# Designing a Nanobody Against a Bacterial Acyl-CoA Dehydrogenase

The target is an acyl-CoA dehydrogenase from bacteria, and the chain shown may be one domain of it. Enzymes of this family carry out an oxidation step in the breakdown of fatty acids. The binder is a nanobody, a single antibody domain that reaches its target mainly through three loops, CDR1, CDR2 and CDR3. Every structure, contact and outcome below is computed; nobody has measured binding here.

Target sequence: MVTADNTPSFTRDIQPLFRESDRESMEFALDLWDYQEVRANAEVILERLSDGTMPCDGEWPEEQIAQFRRWVEAGMPA

Starting nanobody: DVQLVESGGGLVQPGGSLRLSCAASESIPSDVFMAWYRQGPGEQRELVAVIKSGDRTNYADSVKGRFTISRDNAKNMVYLLMSNLRPEDTAVYYCNRVLGRPWGQGTQVTVSS

The two are predicted to dock like this:
């Protein structure tokens, strides 16, 4: 049976986790609202989310980190 | 583990030029974003230049028009060409992936008359 569409997607499930202020503070280095740039750097982004250094003004809740991890494990669908 | 070794720093007069090199111990995928950072005396490390996938680059306002980041993926090298150097550019310069850890030793650039 084809799986339900609760597979994480960048547009629905990942991009909204990044605030506009997160995007603005990172825009020099990478655009957190750009699928290709986030996908290209997903592993290092997950490392920084997991060690609490991203975002610099507060850590993500564990549930949001887990959602990002699930997206990476699912092959980073758009 | 990929190791990154910075080199090419030195003492230079204001207005001078230097090219910094960053040698990777193994190949870096071409879509990985690479960057140069610098840390001046008593300052926090700051991002000065990024090279993204394709030829896209971005620079801090303080170095725009003077610094050029480039890479040669066949040689596992990243470069920072610095022109029209100023005393304010004095710092240890580091190469890394964007958001990468750990940091190398860096290369000292000193701009002084």
């Amino acid at each position: 049976m084809v799986t339900a569409d609760n597979t994480p997607s960048f547009t629905r499930d990942i991009q909204p986790l990044f605030r506009e202020s997160d995007r603005e503070s990172m825009e020099f280095a990478l655009d957190l609202w750009d699928y290709q740039e986030v996908r290209a750097n997903a592993e290092v982004i997950l490392e920084r989310l997991s060690d609490g250094t991203m975002p610099c003004d507060g850590e993500w809740p564990e549930e949001q980190i887990a959602q990002f991890r699930r997206w990476v494990e699912a092959g980073m669908p758009a | 583990d990929v190791q990154l070794v910075e080199s090419g720093g030195g003492l230079v007069q204001p207005g001078g030029s230097l090219r910094l090199s960053c040698a990777a111990s193994e190949s870096i995928p071409s879509d990985v974003f690479m960057a140069w950072y610098r840390q001046g005396p008593g300052e926090q490390r700051e991002l000065v230049a990024v090279i993204k996938s394709g030829d896209r680059t971005n620079y801090a306002d303080s170095v725009k028009g003077r610094f050029t980041i480039s890479r040669d993926n066949a040689k596992n090298m990243v470069y920072l060409l610095m022109s029209n150097l100023r005393p304010e550019d004095t710092a240890v310069y580091y190469c890394n992936r964007v958001l990468g850890r750990p940091w190398g030793q860096g290369t000292q650039v000193t701009v002084s008359s």

Both chains are numbered sequentially from their first residue, so nanobody numbers may differ from standard antibody schemes.

## The site and the starting contacts

The site is mostly helical, with a few loop residues. Target residues M26, F28, A29, L30, V44, I45 and M54 offer greasy surface. Around them lie acidic E37 and E47, basic R48 and polar N41.

In the starting model, the nanobody's F33 (CDR1) lies against target L30, E37 and N41. V50 (CDR2) and framework L47 cover F28 and A29. K52 and R56 (CDR2) form salt bridges with E37, while N58 hydrogen-bonds to the backbone of F28. In CDR3, L99 fills a greasy patch beside R48, and R101 sits near R48 despite their like charges.

Each round tests several replacements together on the parent, the best design so far. Try to guess each result from the chemistry.

## Round 1: F33→Y, V50→L, R101→G

F33→Y adds a hydroxyl to the ring facing target L30, E37 and N41. V50→L enlarges the side chain on F28 and A29. R101→G removes the arginine side chain lying along R48.

The set is predicted to be harmful, by a large margin, and the parent stays. The model finds no reliable placement for any of the three new residues, so the contacts cannot explain the loss or divide the blame.

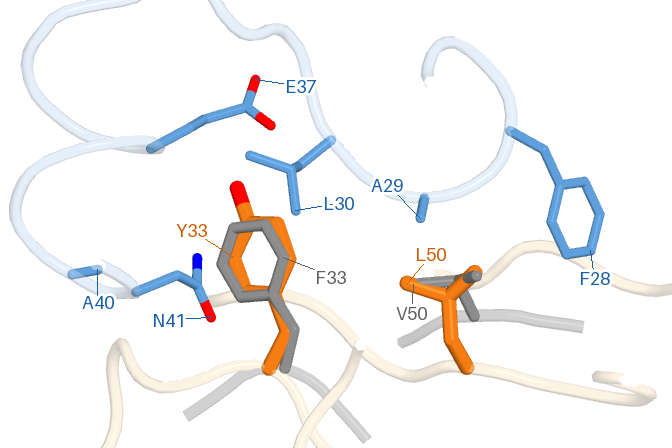
Close-up of F33→Y and V50→L near target F28, A29, L30, E37, A40 and N41, with old side chains gray, new ones orange and target residues blue. The close-ups each come from a single predicted structure, whose polar contacts are dashed; only those that persist from model to model count as bonds in the text.

## Round 2: V50→Y, N58→S, Y59→L

All three replacements are in CDR2. V50→Y puts a large aromatic ring where valine covers F28 and A29. N58→S shortens the side chain that hydrogen-bonds to the F28 backbone. Y59→L swaps a ring for an aliphatic chain at a position that only grazes F28.

This set comes out far behind in the prediction, and the parent is kept. Again the new residues have no dependable placement. Tyrosine's bulk at 50 may be hard to fit, but that is only an inference.

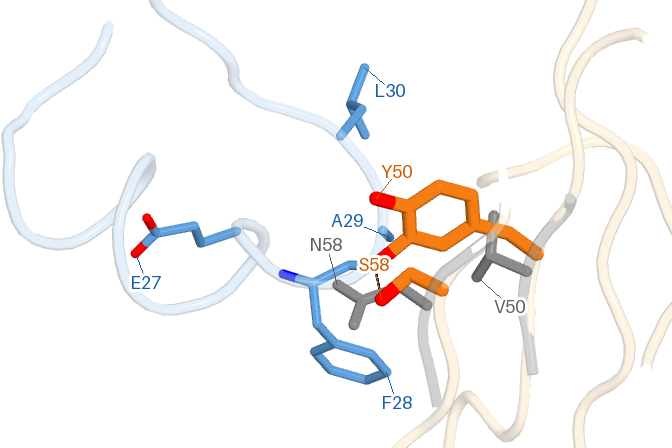
Close-up of V50→Y and N58→S near target E27, F28, A29 and L30.

## Round 3: N58→A, Y59→Q, L99→Y

N58→A removes the group that hydrogen-bonds to the F28 backbone. Y59→Q places a polar chain at the edge of F28. L99→Y puts an aromatic ring where leucine meets M26, V44, I45 and R48; the backbone of residue 99 also hydrogen-bonds to R48.

The predicted effect is close to neutral, so the parent remains. A58 still touches F28 but loses its hydrogen bond, while nanobody K52 gains one to the same residue's backbone. Y99 gives up V44 and I45, meets M54, and keeps the backbone bond to R48. These gains and losses may roughly cancel.

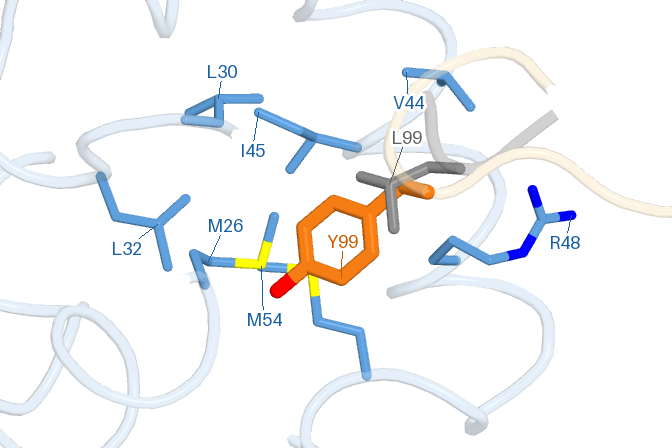
Close-up of L99→Y near target M26, L30, L32, V44, I45, R48 and M54.

## Round 4: F33→N, N58→T, Y59→K

F33→N exchanges the ring against L30, E37 and N41 for a short polar amide. N58→T keeps a polar side chain beside the F28 backbone. Y59→K brings a positive charge to the fringe of F28.

The set is predicted to be helpful, and all three replacements carry forward into a new parent. N33 now hydrogen-bonds to E37, to N41 and to the backbone of A29, and its own backbone bonds to N41. T58 keeps the bond to F28, and K59 still only skims that residue. A likely contributor is the match between a small amide and polar neighbors, though the round does not isolate it.

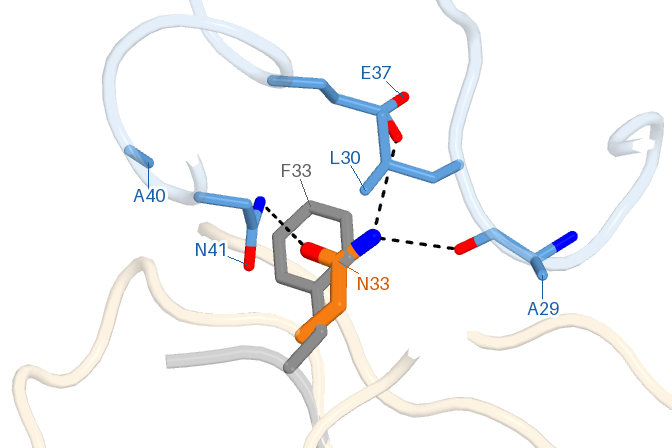
Close-up of F33→N near target A29, L30, E37, A40 and N41.

## Round 5: V50→L, L99→F

V50→L adds bulk over F28 and A29. L99→F replaces a branched aliphatic chain with a ring; in the parent, L99 touches M26, V44, I45, R48 and M54.

The predicted effect is strongly negative, and the parent stands. L50 keeps both its contacts. F99 loses V44 and I45 but reaches A29 and L30. Elsewhere, N33 loses its bond to E37, and K52 no longer lies against E37. The larger side chains may shift the loops slightly, at a cost to these neighbors.

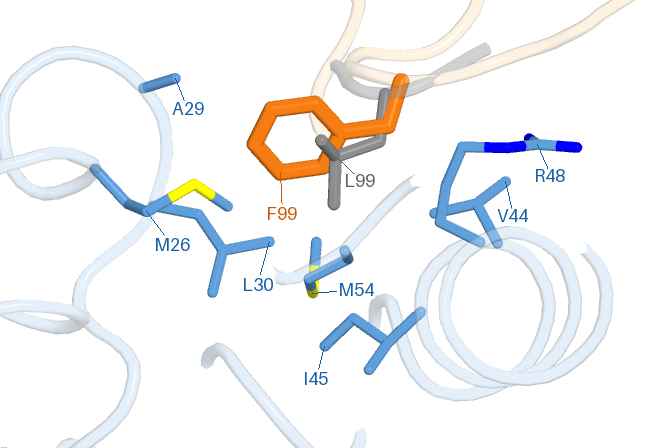
Close-up of L99→F near target M26, A29, L30, V44, I45, R48 and M54.

## Round 6: N33→L, V50→W, R101→W

N33→L trades the amide that bonds to A29, E37 and N41 for a greasy chain. V50→W puts the largest natural side chain over F28 and A29. R101→W replaces a charged chain beside R48 with another big ring system.

The trio falls far behind in the prediction, so the parent is unchanged. None of the new residues is placed with confidence. Leucine cannot make the side-chain hydrogen bonds of N33, which may be part of the cost.

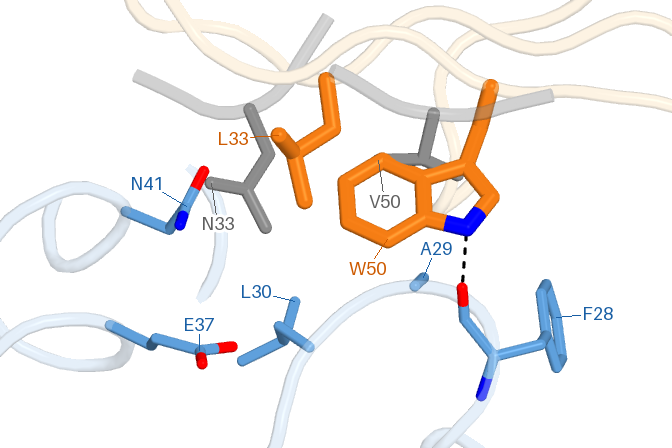
Close-up of N33→L and V50→W near target F28, A29, L30, E37 and N41.

## Round 7: S53→A, T58→N

S53→A trims a hydroxyl from a CDR2 residue with no steady target contact. T58→N returns the starting residue to a position where threonine touches F28 and hydrogen-bonds to its backbone.

The pair comes out ahead in the prediction, and both replacements join the parent. A53 still has no steady contact, and N58 makes the same kinds of contact as T58. The listed contacts therefore do not explain the gain.

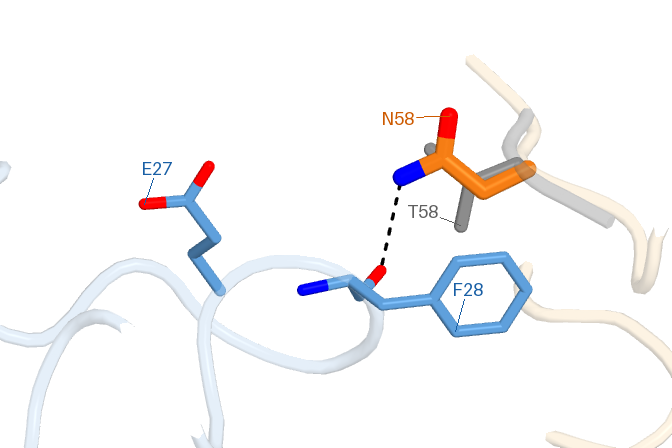
Close-up of T58→N near target E27 and F28.

## Round 8: R97→Q, L99→P, R101→H

R97→Q removes the charge that forms a salt bridge with E47, where arginine also rests on V44. L99→P puts a rigid ring in the middle of CDR3's greasy contact. R101→H changes the side chain facing R48.

The set is predicted to be very harmful, and the parent holds. Q97 keeps V44 but not the salt bridge. P99 touches the same five residues yet loses the backbone bond to R48, while H101 gains a hydrogen bond to R48. The loss of charge pairing at E47 is one plausible cause among several.

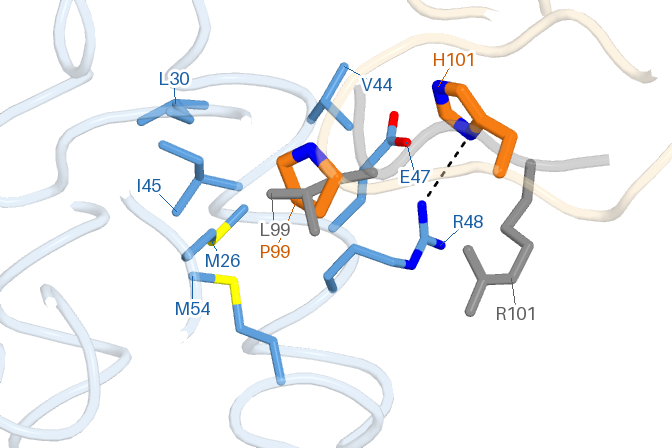
Close-up of L99→P and R101→H near target M26, L30, V44, I45, E47, R48 and M54.

## Round 9: R56→K, R97→D

R56→K keeps the positive charge but alters the group that pairs with E37. R97→D reverses the charge facing E47.

The predicted effect is negative and large; neither replacement is kept. K56 has no steady contact, and D97 touches V44 without a salt bridge. The backbone bond from L99 to R48 also disappears. An acid facing an acid is the simplest suspect, although the change at 56 is not separated from it.

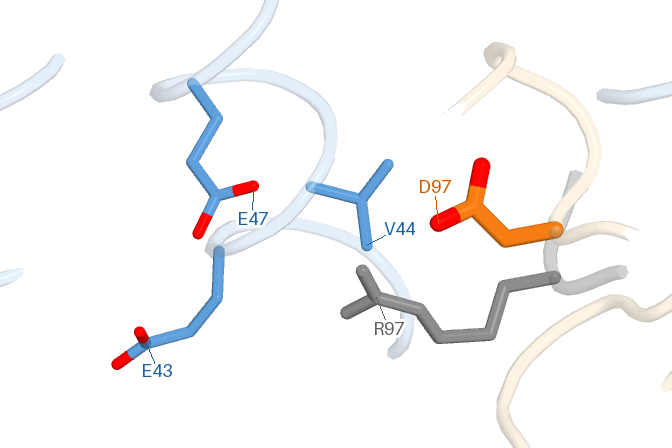
Close-up of R97→D near target E43, V44 and E47.

## Round 10: R97→H, V98→M, G100→D

R97→H replaces the partner of E47 with a smaller ring that is often uncharged. V98→M lengthens the side chain resting on A29 and L30. G100→D adds a negative side chain where glycine makes only marginal contact with R48.

The combination comes out far behind in the prediction, leaving the parent in place. The model cannot settle the positions of the new residues. Three neighboring changes may disturb the loop, but the contacts do not show how.

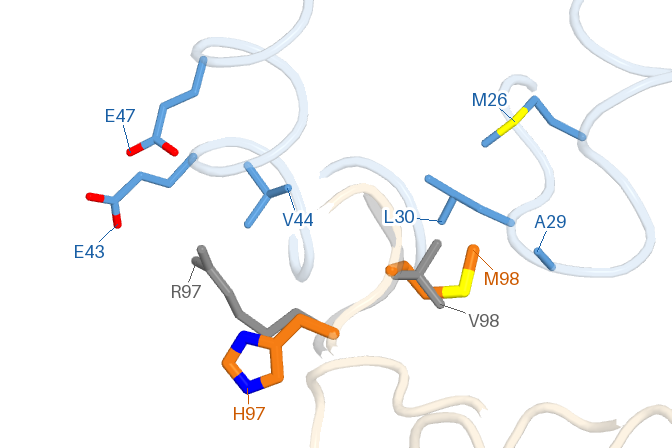
Close-up of V98→M and R97→H near target M26, A29, L30, E43, V44 and E47.

## Round 11: K59→T, V98→L, L99→T

K59→T removes a charge at the margin of F28. V98→L enlarges the residue on A29 and L30. L99→T puts a smaller, more polar side chain into the patch formed by M26, V44, I45, R48 and M54.

This set is predicted to be harmful, again by a wide margin, and is dropped. L98 adds contact with V44, but T99 keeps only R48, including the backbone bond. The salt bridge from R97 to E47 is lost too. Reduced greasy contact at 99 probably contributes.

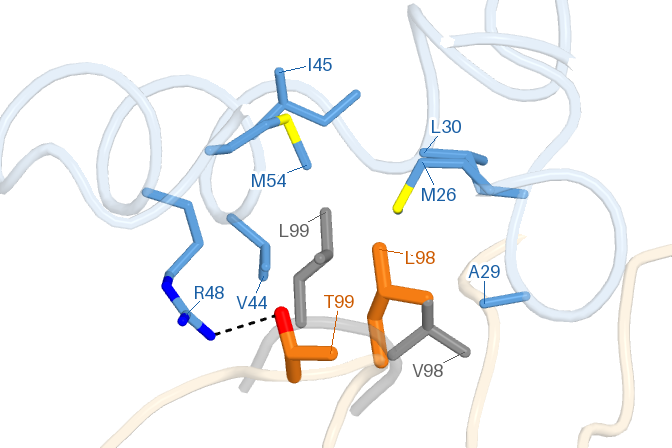
Close-up of L99→T and V98→L near target M26, A29, L30, V44, I45, R48 and M54.

## Round 12: D31→E, N33→Q, R101→G

D31→E lengthens an acidic side chain that touches target A40. N33→Q lengthens the amide that bonds to A29, E37 and N41. R101→G strips away the side chain beside R48.

The predicted effect is strongly negative, and the parent survives. E31 still meets A40. Q33 keeps its bond to E37 and its backbone bond to N41, but loses the side-chain bonds to N41 and the A29 backbone. G101 has no steady contact. The longer amide may simply fit this spot less well.

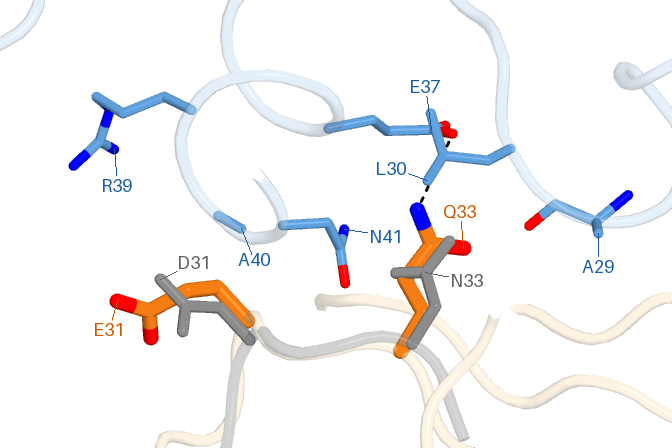
Close-up of N33→Q and D31→E near target A29, L30, E37, R39, A40 and N41.

## Round 13: V32→Y, K52→R, K59→Y

V32→Y puts a ring at a CDR1 position that only brushes A40 and N41. K52→R keeps the charge that pairs with E37 but changes a side chain that also bonds to the E27 backbone. K59→Y restores the starting residue near F28.

The set comes out plainly behind in the prediction, so the parent continues. R52 keeps the salt bridge but loses the bond to E27. Y32 and Y59 make no more contact than before, while N33 loses its side-chain contacts with N41. Charge alone does not seem to replace everything K52 does.

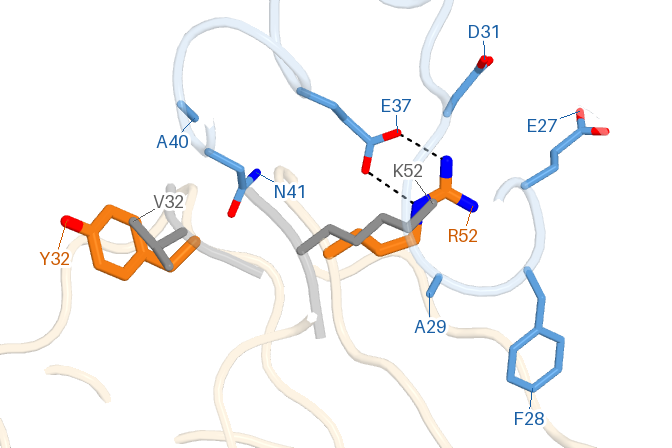
Close-up of K52→R and V32→Y near target E27, F28, A29, D31, E37, A40 and N41.

## Round 14: V32→K, L99→Y, R101→Y

V32→K brings a long charged chain near A40 and N41. L99→Y tests tyrosine again in the greasy patch, now on a different parent. R101→Y replaces the charge near R48 with a ring.

The trio is predicted to be very harmful and goes no further. K32 gains a hydrogen bond to the A40 backbone. Y99 loses V44 and I45 but meets A29 and L30, and Y101 still touches R48. The contact count offers no clear explanation; crowding from two rings in CDR3 is possible.

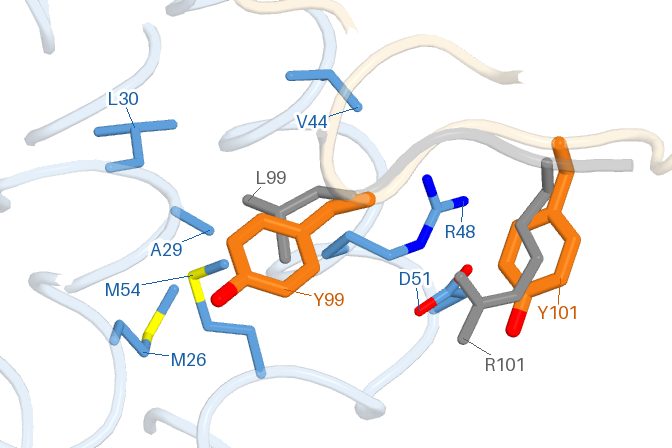
Close-up of L99→Y and R101→Y near target M26, A29, L30, V44, R48, D51 and M54.

## Round 15: R56→K, L99→N

R56→K again alters the partner of E37. L99→N places a polar amide against M26, V44, I45, R48 and M54.

The pair is predicted to be harmful, and the parent remains. K56 again lacks a steady contact. N99 keeps R48 and the backbone bond but loses all four greasy neighbors. A polar group suits that patch poorly, which may account for part of the loss.

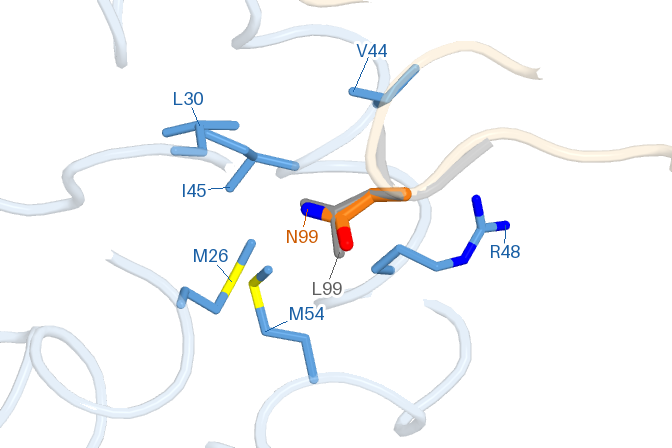
Close-up of L99→N near target M26, L30, V44, I45, R48 and M54.

## Round 16: D31→M, N33→R, N58→W

D31→M swaps an acid for a greasy chain near A40. N33→R puts a long positive chain near E37, in place of the amide. N58→W replaces the residue that bonds to the F28 backbone with a bulky ring system.

The predicted effect is negative and large, and the parent is retained. No new residue has a trustworthy placement. Opposite charge near E37 evidently does not rescue the set; size may be the obstacle.

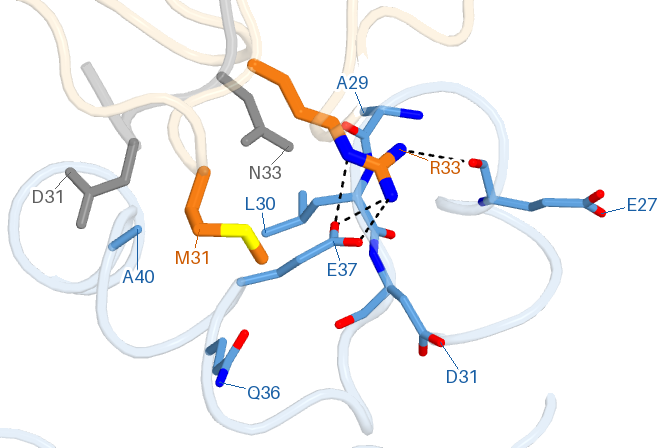
Close-up of N33→R and D31→M near target E27, A29, L30, D31, Q36, E37 and A40.

## Round 17: V50→I, K59→T, L99→G

V50→I adds one carbon over F28 and A29. K59→T removes the charge near F28. L99→G deletes the side chain in the greasy patch.

The set comes out behind in the prediction, by a plain margin, and the parent stays. I50 keeps its contacts and T59 still only grazes F28. G99 retains just the backbone bond to R48, and N33 loses its bond to E37. The missing greasy side chain at 99 is a reasonable suspect.

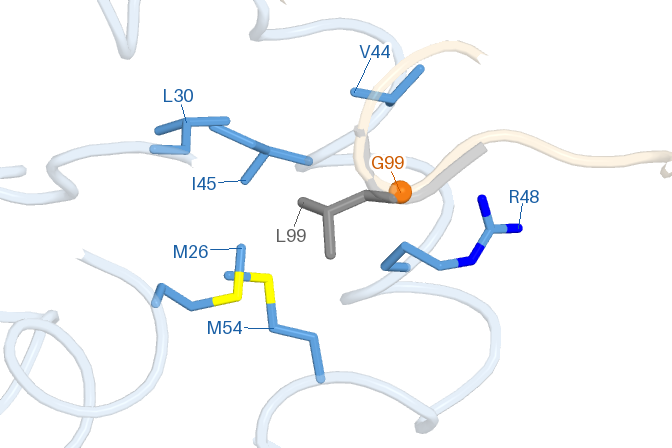
Close-up of L99→G near target M26, L30, V44, I45, R48 and M54.

## Round 18: V50→T, K59→R, G100→T

V50→T makes the residue over F28 and A29 more polar. K59→R keeps the positive charge. G100→T adds a side chain to a CDR3 glycine at the edge of R48.

The trio is predicted to be harmful, and none of it is adopted. T50 keeps its contacts and even gains a bond to the F28 backbone. In CDR3, however, R97 loses its salt bridge with E47, L99 loses M54 and R101 loses R48. A side chain at 100 may disturb this loop, since glycine is unusually flexible.

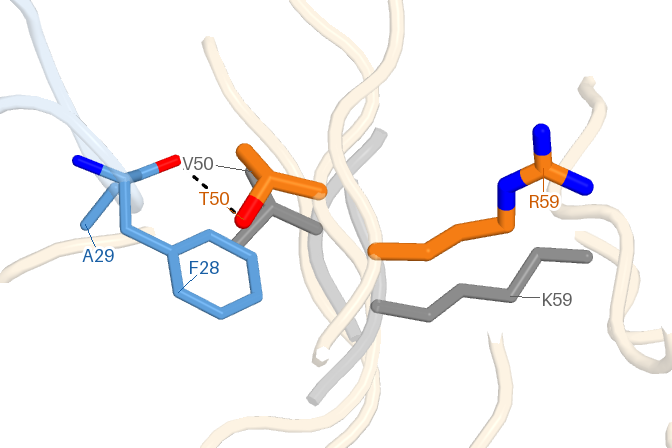
Close-up of V50→T and K59→R near target F28 and A29.

## The overall best design

The best design is the parent formed in the round of S53→A and T58→N. It differs from the start by F33→N, S53→A and Y59→K, with N58 back in place. It is predicted to be far better than the start, though confidence in its modelled interface is only moderate.

Final nanobody: DVQLVESGGGLVQPGGSLRLSCAASESIPSDVNMAWYRQGPGEQRELVAVIKAGDRTNKADSVKGRFTISRDNAKNMVYLLMSNLRPEDTAVYYCNRVLGRPWGQGTQVTVSS

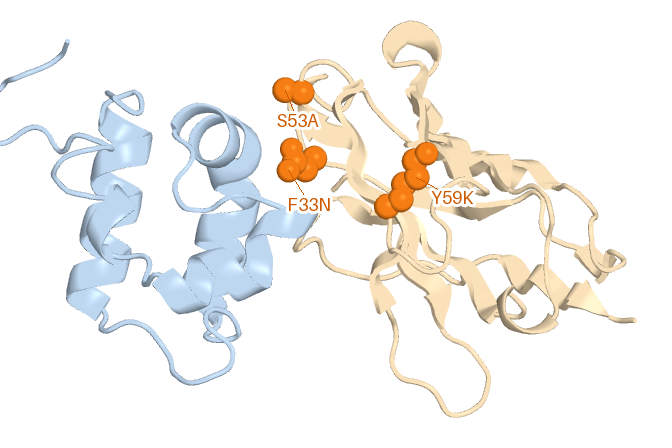
The whole final complex, with the target pale blue, the nanobody pale orange and the side chains that differ from the start shown as orange spheres.

## What this target wants from a binder

Every round combines replacements, so these lessons are leanings rather than proofs.

At nanobody position 33, the predictions favor a short polar amide facing target E37, N41 and the A29 backbone. Sets with tyrosine, leucine, glutamine or arginine there all fall behind. At 50, compact valine over F28 and A29 is the safest choice: larger residues and threonine appear only in losing sets, even when contacts persist. At 58, asparagine looks best, but alanine's neutral round warns against treating its hydrogen bond as essential.

Nearby, K52 and R56 supply positive charge for E37, and the conservative swaps between lysine and arginine are not shown to be safe. Positions 53 and 59 changed in winning sets, yet their contacts do not explain why.

In CDR3, position 99 favors leucine against M26, V44, I45 and M54. Small or polar substitutes lose that contact, while tyrosine is neutral in one set and harmful in another. R97 suits acidic E47; avoid removing or reversing its charge. Keeping V98, G100 and R101 is also favored, although R101 sits near like-charged R48 and the contacts do not say why it does well. Overall, the predictions favor a small amide in CDR1, a compact greasy contact and positive charges in CDR2, and leucine beside a positive charge in CDR3.